# Antibody Fv designs against translation initiation factor 1A from Methanomicrobia

Target sequence: MFPFPPKGTEEREDEKLANIEETEEVIRVRIPQKRKREVLCIVEKMLGGRRVTVQCVDGIERMARIPGRLKRRQWVQVGDVVIIVPWDFQDAKADLIYRYKRPQAEWLRKKGYLK

Starting Fv, with heavy chain (HC) and light chain (LC) each numbered sequentially: VH: QVQLVQSGAEVKKPGSSVKVSCKASGGYYRIPSISWVRQAPGQGLEWMGWIARYSGEANYAQKFQGRVIITADESSNTAYMELNSLKSEDTAVYYCAKLPSNSTRPDKKDEEDGEDIWGQGTMVTVSS VL: DIVLTQTPLSLPVSLGDQASISCRSSQSLLTSNGINNLHWYLQKPGQSPKLLIYKGSNRASGVPDRFSGSGSGTDFTLKISRVEAEDLGVYFCSQGGQDGTFTFGAGTKLELK

Predicted starting complex, target first:
């Protein structure tokens, strides 16, 4: 039983283009797209000013910036699994673009995406 | 096809400011950053700075620090470059561009590292 | 600050000639991962610049194989095996470092004799 397309859920244009996998447990999980330079990370520390420290699956610790329009809907906490996009010329910095909910994060851990 | 379309030519007096726009159309998702590069008539290319599109964080070349402001409006897919305190030597074509990214990740090169996209350029003439 | 020095600044050729353009960097552009962050652009008359070679030796999509890039560290070369009319214009080398700065060489004008 899929939540997609969920009634009453607003879908933004970028979420419509996301690579989504459906699980055996009927949980929709967005998969980072390499062609969009998306990387999975775990939030390690809140820095204030819409900045967080993240540890990414590619082994790089980064400072990520949360866009203002995402903050109200996607409150980020330490331990959250997120998608970031590294800055083109400063790879230790990134833009945070998506936050997973706990069931989705657990699915990613189970499937080995967070190794 | 992704395109960067810039605002039209401008004629300005010394001491004034100019604001050039750069609108992305088409496969917009593949432009996480926008750089601004200028070229005086008959001269080479000079990098001015860049902006991280999602967060709006900007980085500037030292020469332009304090005079240039680069901003982005994600809702309209548009970046802006404002240059203040104009002088005659600021007469140039101003480009917005997606430049090849710098990779410090694993050895394997990525095809996306080899992609560039340039706007058509905006002529800014500064004269009395 | 990384300085890129291109030679020659002007390169007159006949169609069919081989052309060679040099770019020297004041600092090594070779990363610890073995990648050279040196790129080559062509700006044809009346056009915006366009990427030709990235990361030292990789041709951008659609670039003919008569173009080749070589070199490492501080010394880089762009070669054109047989110059065609559409190759005329100004060639720039560039670098993008880990500190977020970007630098262009002064350019080399490839023109008919």
């Amino acid at each position: 039983m899929f939540p997609f397309p969920p009634k009453g859920t607003e879908e933004r244009e970028d979420e419509k283009l996301a690579n989504i996998e459906e699980t055996e447990e009927v949980i929709r999980v967005r998969i980072p797209q390499k062609r969009k330079r998306e990387v999975l990370c775990i939030v390690e520390k809140m820095l204030g000013g819409r900045r967080v420290t993240v540890q990414c699956v590619d082994g790089i610790e980064r400072m990520a910036r949360i866009p203002g329009r995402l903050k109200r809907r996607q409150w980020v906490q330490v331990g959250d699994v997120v998608i970031i996009v590294p800055w083109d010329f400063q790879d230790a910095k990134a833009d945070l673009i998506y936050r997973y909910k706990r069931p989705q994060a657990e699915w990613l851990r189970k499937k080995g995406y967070l190794k | 096809q992704v395109q960067l379309v810039q605002s039209g030519a401008e004629v300005k007096k010394p001491g004034s400011s100019v604001k050039v726009s750069c609108k992305a159309s088409g496969g917009y998702y593949r432009i996480p950053s926008i750089s601004w590069v200028r070229q005086a008539p008959g001269q080479g290319l000079e990098w001015m700075g860049w902006i991280a599109r999602y967060s709006g964080e900007a980085n500037y070349a030292q020469k332009f620090q304090g005079r240039v402001i680069i901003t982005a409006d994600e809702s309209s897919n548009t970046a802006y470059m404002e240059l203040n305190s104009l002088k005659s030597e600021d007469t140039a074509v101003y480009y917005c561009a997606k430049l090849p990214s710098n990779s410090t990740r694993p050895d394997k090169k990525d095809e996306e590292d080899g992609e560039d996209i340039w706007g058509q350029g905006t002529m800014v003439t500064v004269s009395s | 600050d990384i300085v890129l020095t291109q030679t020659p600044l002007s390169l007159p050729v006949s169609l069919g000639d081989q052309a060679s353009i040099s770019c020297r960097s004041s600092q090594s552009l070779l990363t610890s991962n073995g990648i050279n962050n040196l790129h080559w652009y062509l700006q044809k008359p009346g056009q915006s610049p366009k990427l030709l070679i990235y990361k030292g030796s990789n041709r951008a999509s659609g670039v003919p194989d008569r173009f080749s890039g070589s070199g490492s560290g501080t010394d880089f070369t762009l070669k054109i095996s047989r110059v065609e009319a559409e190759d005329l214009g100004v060639y720039f080398c560039s670098q993008g470092g880990q500190d977020g700065t970007f630098t262009f060489g002064a350019g080399t004008k490839l023109e008919l004799k």

All structures and mutation effects described here are inferred from computed models rather than measured.

## 1. CDR-H1 and CDR-H2

Change: HC Tyr29Leu, Ser35Trp, Trp50His and Glu57Asp. Predicted effect on the binder's hold on the target: looser. In the starting design, HC Tyr29 rests on target Lys36, HC Ser35 grazes target Phe89, HC Trp50 covers target Trp87 and Phe89, and HC Glu57 pairs with target Arg65. The mutant has no reliable pose. Lost aromatic surface or crowding at HC 35 could be responsible, but the mutations cannot be separated.

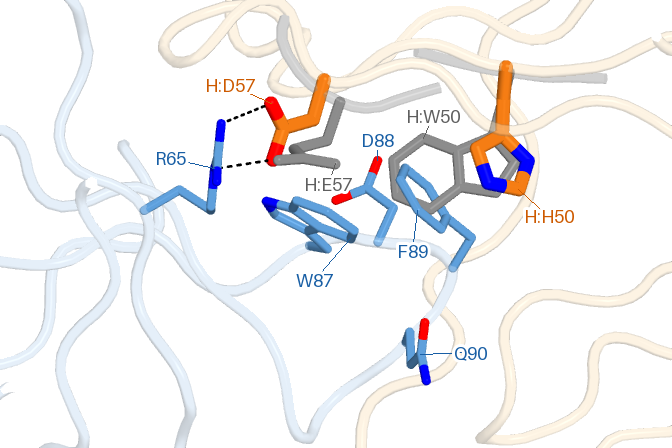
HC Glu57Asp and Trp50His near target Arg65, Trp87 and Phe89, with old side chains gray, new ones orange and target residues blue. The close-ups each come from a single predicted structure, whose polar contacts are dashed; the text follows the consensus of the predictions, so the two can differ.

## 2. CDR-H2 and CDR-H3

The HC Trp50Lys and Asn102Lys mutant is predicted to bind worse. Both original residues lie against target Phe89, and HC Asn102 also makes a backbone-to-backbone hydrogen bond with target Asp88. The model cannot place this mutant confidently; two charged side chains probably suit the aromatic patch poorly.

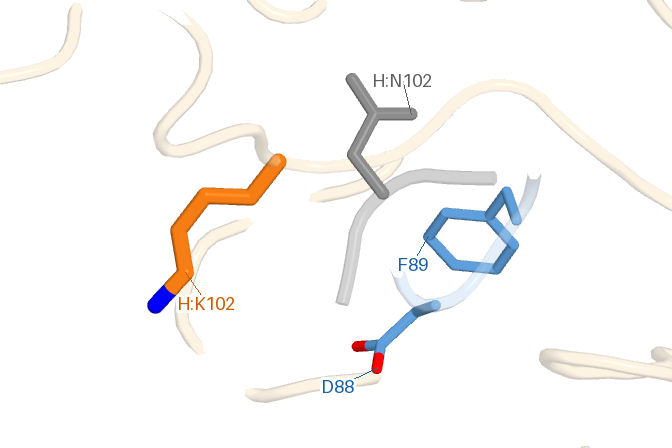
HC Asn102Lys beside target Asp88 and Phe89.

## 3. CDR-H3

For HC Glu112Tyr, the computed binding call is an improvement. The glutamate only brushes target Lys34, Arg35 and Arg37, whereas the tyrosine packs against target Arg37 and Asp88 and hydrogen-bonds to Asp88. A ring with a hydroxyl seems to serve this mixed-charge spot better than an acid does. This becomes the best design so far.

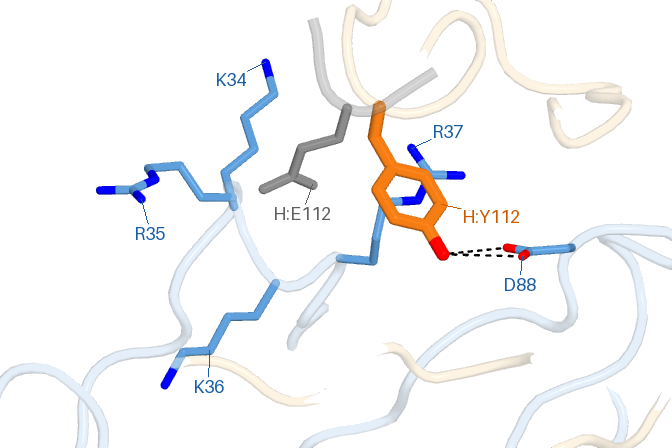
HC Glu112Tyr with target Lys34 through Arg37 and Asp88.

## 4. CDR-H1 and CDR-H2

The HC Tyr29Trp and Ser55Gln mutant is expected to bind far less avidly than the best design so far. HC Tyr29 packs against target Lys36, while HC Ser55 touches target Arg65 and hydrogen-bonds to target Asp95 through both backbone and side chain. No dependable pose emerges. Both replacements are larger, and glutamine may overreach the short bond that serine makes.

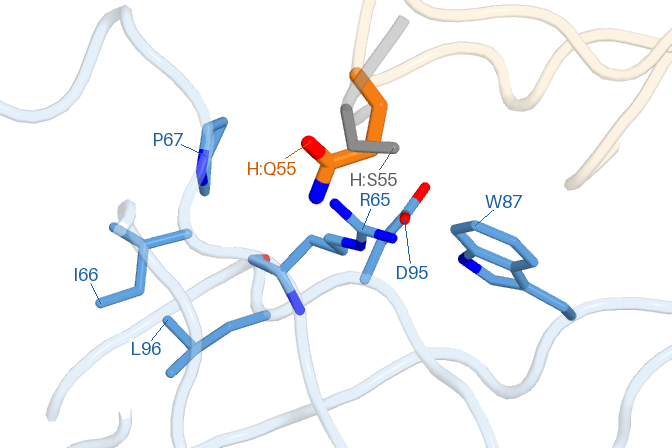
HC Ser55Gln, laid onto the earlier design's pose, near target Arg65, Trp87 and Asp95.

## 5. CDR-H1 and CDR-H2

Change: HC Tyr29Phe and Tyr54Arg. Predicted effect on the hold: much looser. The first removes a hydroxyl from the ring against target Lys36. The second replaces a ring lying on target Asp95 and Ile97 with a flexible cation. With the pose uncertain, neither can be singled out.

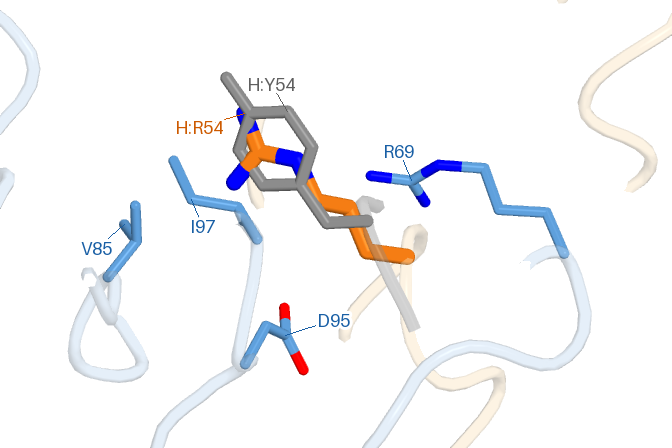
HC Tyr54Arg near target Arg69, Val85, Asp95 and Ile97.

## 6. CDR-H1 and CDR-H3

The HC Ser33Thr and Asp113Pro mutant probably binds worse, by the model's estimate. At HC 33, threonine touches target Asp88 and Phe89 but lacks serine's hydrogen bond to Asp88. At HC 113, proline gives up a faint contact with target Arg37. The missing bond is a plausible cause, though proline may also distort the loop.

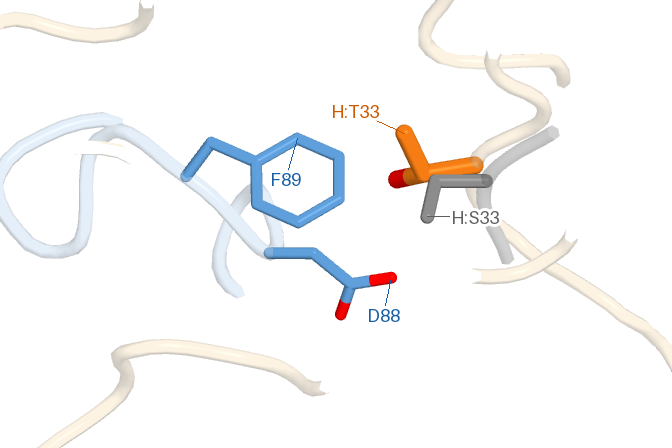
HC Ser33Thr beside target Asp88 and Phe89.

## 7. CDR-H1

HC Ser35Asp draws a prediction of greatly weakened binding. The serine only just reaches target Phe89, yet this lone mutation leaves no trustworthy pose. Burying a charge beside that ring is probably costly, so a light contact need not mark a tolerant position.

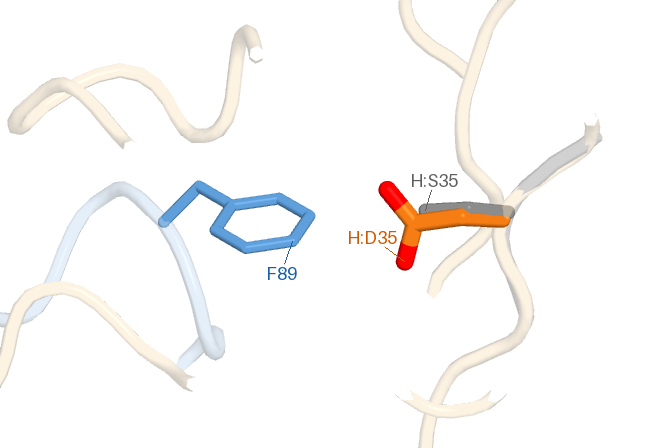
HC Ser35Asp, laid onto the earlier design's pose, beside target Phe89.

## 8. CDR-H2, CDR-H3 and CDR-L3

The mutant combining HC Ala52Met, Ser101Pro and Lys109Asp with LC Gly97Ser is expected to bind more avidly. HC 52 still meets target Trp87, now with a longer nonpolar side chain. HC 101 stays against target Asp88, where proline may stiffen the loop. HC Asp109 reaches target Lys34, a better charge match than the lysine, which made no lasting contact. LC 97 still skims target Phe89.

Elsewhere, HC Tyr54 gains target Val85 but loses its backbone bond to target Asp95, LC Asp99 gains a backbone bond to target Gln90, and HC Asp110 loses its salt bridge to target Arg37. Credit belongs to the set, and all four mutations are carried forward.

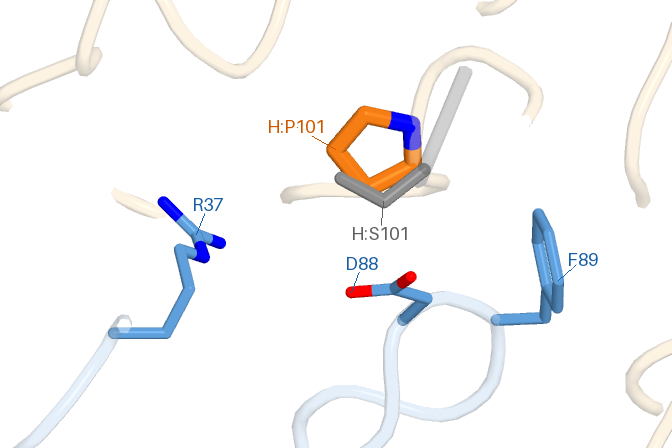
HC Ser101Pro with target Arg37, Asp88 and Phe89.

## 9. CDR-H2 and CDR-L3

Change: HC Tyr54His and LC Phe102Ile. Predicted effect on the hold: tighter. The smaller histidine ring keeps tyrosine's contacts with target Val85, Asp95 and Ile97 and adds a backbone hydrogen bond to target Arg69. The isoleucine maintains nonpolar packing on target Phe89, and HC Pro32 picks up target Arg37. Either mutation could drive the gain, and both enter the best design so far.

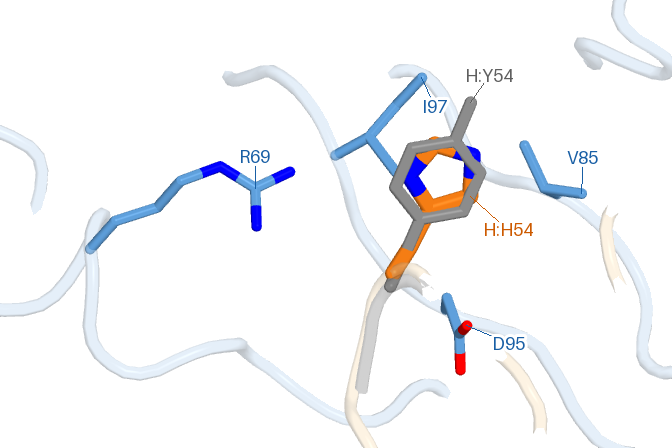
HC Tyr54His among target Arg69, Val85, Asp95 and Ile97.

## 10. CDR-H1 and CDR-H2

The HC Arg30Tyr and Glu57Lys mutant is predicted to bind worse. HC 30 trades a glancing contact with target Arg35 for packing on target Lys36, which HC Tyr29 loses. HC Lys57 still touches target Trp87, but the salt bridge to target Arg65 is gone, as is the one between framework HC Glu74 and target Arg69. Reversing the charge beside Arg65 is a likely contributor.

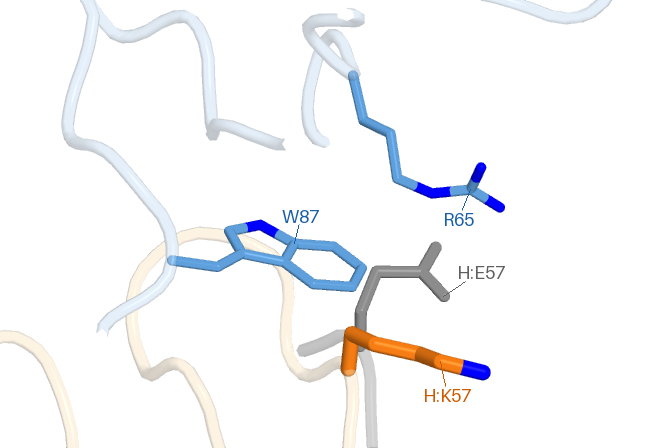
HC Glu57Lys with target Arg65 and Trp87.

## 11. CDR-H2 and CDR-H3

For HC Glu57Asp with Arg105Asn, the computed binding call is essentially unchanged. The shorter acid keeps target Trp87 and the salt bridge to target Arg65, though it sits near the like-charged target Asp95. HC Asn105 stays on target Ile60, shedding both a salt bridge to target Asp58 and an unfavorable approach to target Arg62, effects that may cancel. Neither mutation is kept.

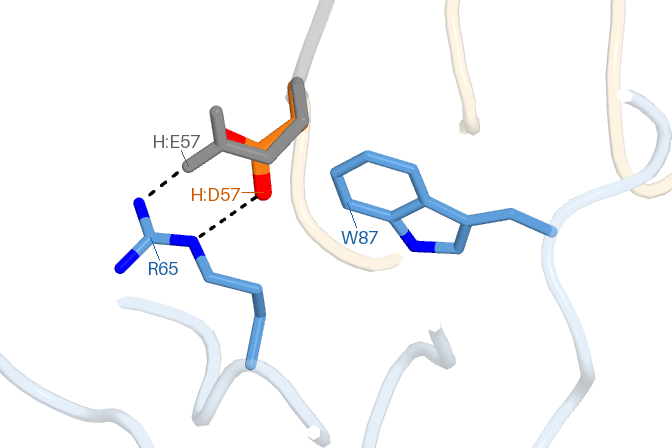
HC Glu57Asp with target Arg65 and Trp87.

## 12. CDR-H2 and CDR-L3

The HC Met52Ile and LC Asp99Ser mutant is expected to bind less avidly than the best design so far. Both positions keep their contacts, HC 52 with target Trp87 and LC 99 through a backbone bond to target Gln90. However, HC Pro32 and His54 lose target Val85, and His54 loses its bond to target Arg69. Branched isoleucine may shift the loop, but its effect is not isolated.

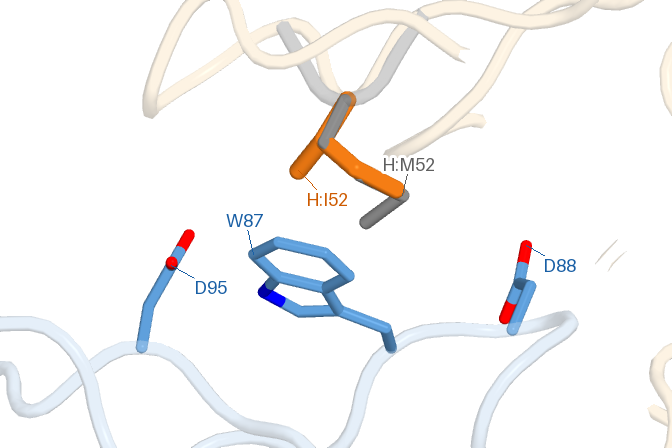
HC Met52Ile near target Trp87, Asp88 and Asp95, with the old binder laid onto the new pose.

## 13. CDR-H2

Change: HC Met52Glu. Predicted effect on the hold: much looser. Glutamate still lies on target Trp87 and even adds a hydrogen bond to the backbone of target Asp88. Yet packing is lost between HC Pro32 and target Arg37, HC Ser55 and target Asp95, and HC Glu57 and target Arg65. A negative charge near two target aspartates probably costs more than the new bond returns.

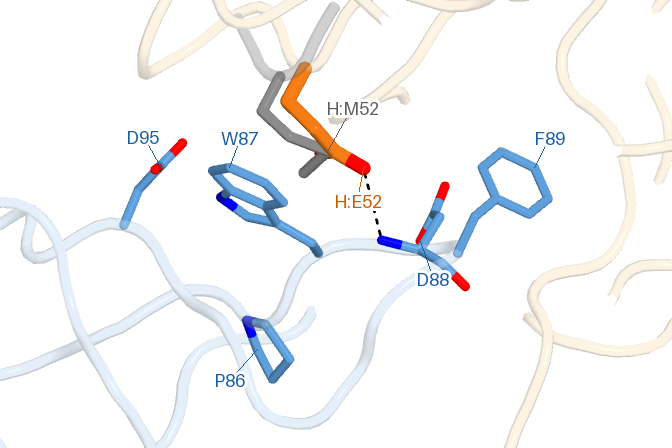
HC Met52Glu with target Trp87, Asp88 and Asp95.

## 14. CDR-H1, CDR-H2 and CDR-L3

The mutant carrying HC Pro32Asn, His54Arg and Ala58Thr with LC Gly96Asn is predicted to bind about equally well. HC Asn32 keeps target Val85 and swaps packing on target Arg37 for a bond to the backbone of target Lys36. HC Arg54 retains target Asp95 and Ile97 but loses Val85 and Arg69. LC Asn96 newly touches target Phe89, while HC 58 stays out of contact.

Meanwhile, HC Trp50 leaves target Trp87 and HC Ser55 loses its bonds to target Asp95. Gains and losses seem to balance, and nothing is carried forward. Arginine at HC 54 is tolerable here, which cautions against blaming it alone for mutant 5.

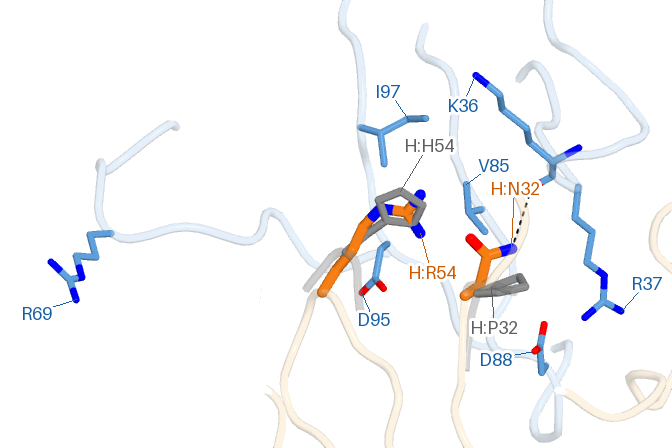
HC His54Arg and Pro32Asn with target Lys36, Arg37, Arg69, Val85, Asp95 and Ile97.

## 15. CDR-H3

HC Pro101Tyr draws a prediction of greatly weakened binding. Proline touches target Asp88; tyrosine touches both Asp88 and Arg37. HC Tyr112 loses those same two partners, including its hydrogen bond, and moves to target Arg35. The new ring appears to evict a better-placed one.

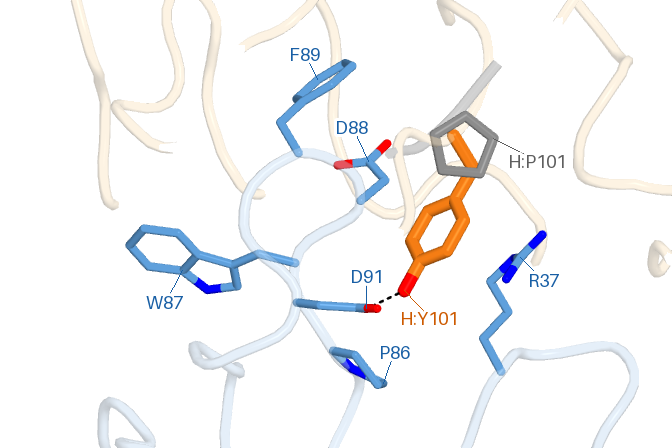
HC Pro101Tyr near target Arg37, Asp88 and Phe89.

## 16. CDR-H3 and CDR-L3

The HC Tyr112Leu and LC Asp99Ser mutant is expected to bind far less avidly. Leucine packs against target Arg35 and Arg37 but loses tyrosine's packing and hydrogen bond with target Asp88. LC Ser99 again preserves the backbone bond to target Gln90. Mutants 3 and 15 suggest that the lost tyrosine matters most, although the serine may contribute.

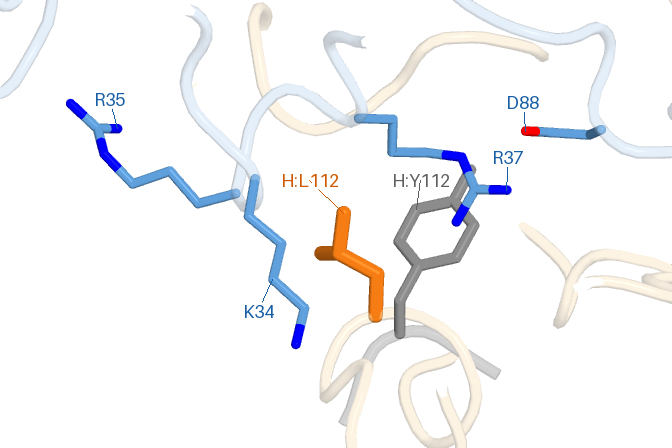
HC Tyr112Leu with target Lys34, Arg35, Arg37 and Asp88.

## 17. CDR-H1, CDR-H2 and CDR-L3

Change: HC Tyr29Asp, Trp50Ser and Glu57Asp with LC Gln98Ser. Predicted effect on the hold: much looser. HC Asp29 forms salt bridges with target Arg35 and Lys36, where tyrosine packed on both and hydrogen-bonded to Arg35. HC Ser50 keeps target Phe89 but loses Trp87, and HC Asp57 still pairs with target Arg65. LC 98, previously a marginal contact, takes over the backbone bond to target Gln90 from LC Asp99. Exposed salt bridges probably cannot repay the loss of two aromatic side chains.

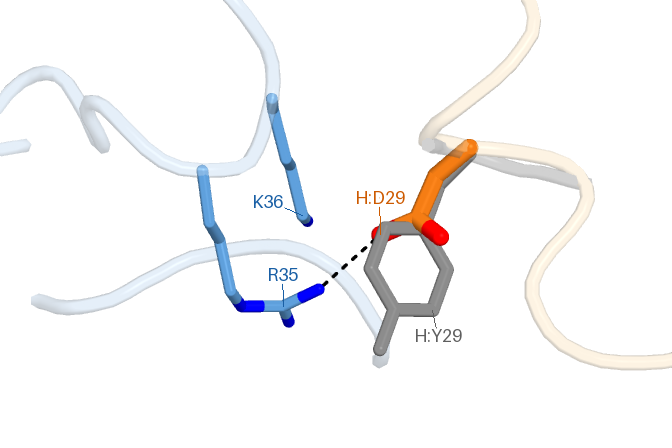
HC Tyr29Asp beside target Arg35 and Lys36.

## The best design and what the target favors

Mutant 9 is the best overall, predicted to bind far better than the start, with a moderately confident interface. It carries HC Ala52Met, Tyr54His, Ser101Pro, Lys109Asp and Glu112Tyr, plus LC Gly97Ser and Phe102Ile.

Final sequence: VH: QVQLVQSGAEVKKPGSSVKVSCKASGGYYRIPSISWVRQAPGQGLEWMGWIMRHSGEANYAQKFQGRVIITADESSNTAYMELNSLKSEDTAVYYCAKLPPNSTRPDKDDEYDGEDIWGQGTMVTVSS VL: DIVLTQTPLSLPVSLGDQASISCRSSQSLLTSNGINNLHWYLQKPGQSPKLLIYKGSNRASGVPDRFSGSGSGTDFTLKISRVEAEDLGVYFCSQGSQDGTITFGAGTKLELK

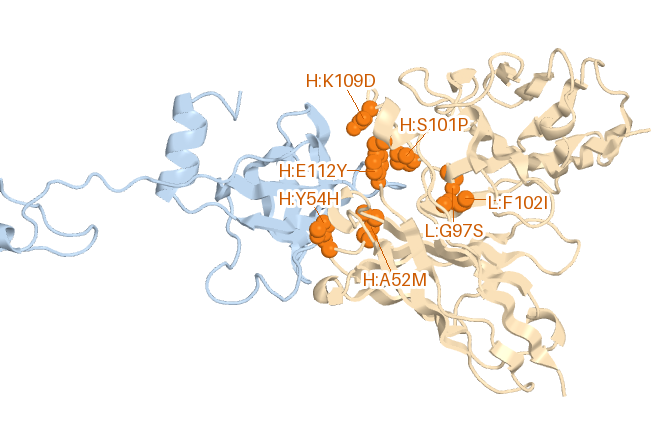
The final complex, with the target pale blue, the binder pale orange and side chains that differ from the start as orange spheres.

The predictions favor a binder centered on the target's Trp87, Asp88 and Phe89 loop. Its two rings suit nonpolar partners: HC Trp50, HC Met52 and LC Ile102. Target Asp88 suits hydrogen bonds from HC Ser33, the HC Asn102 backbone and especially HC Tyr112, with a compact residue at HC 101 leaving the tyrosine room.

Around that center, the models favor tyrosine at HC 29 against target Arg35 and Lys36, histidine at HC 54 over target Val85 and Ile97, serine at HC 55 for target Asp95, and an acid at HC 57 for target Arg65, though these preferences rest on combined mutations. They disfavor acids at HC 35 and 52, a bulky ring at HC 101 and, less certainly, replacing HC Trp50 or placing a positive charge at HC 57. New contacts tend not to help when they displace established ones.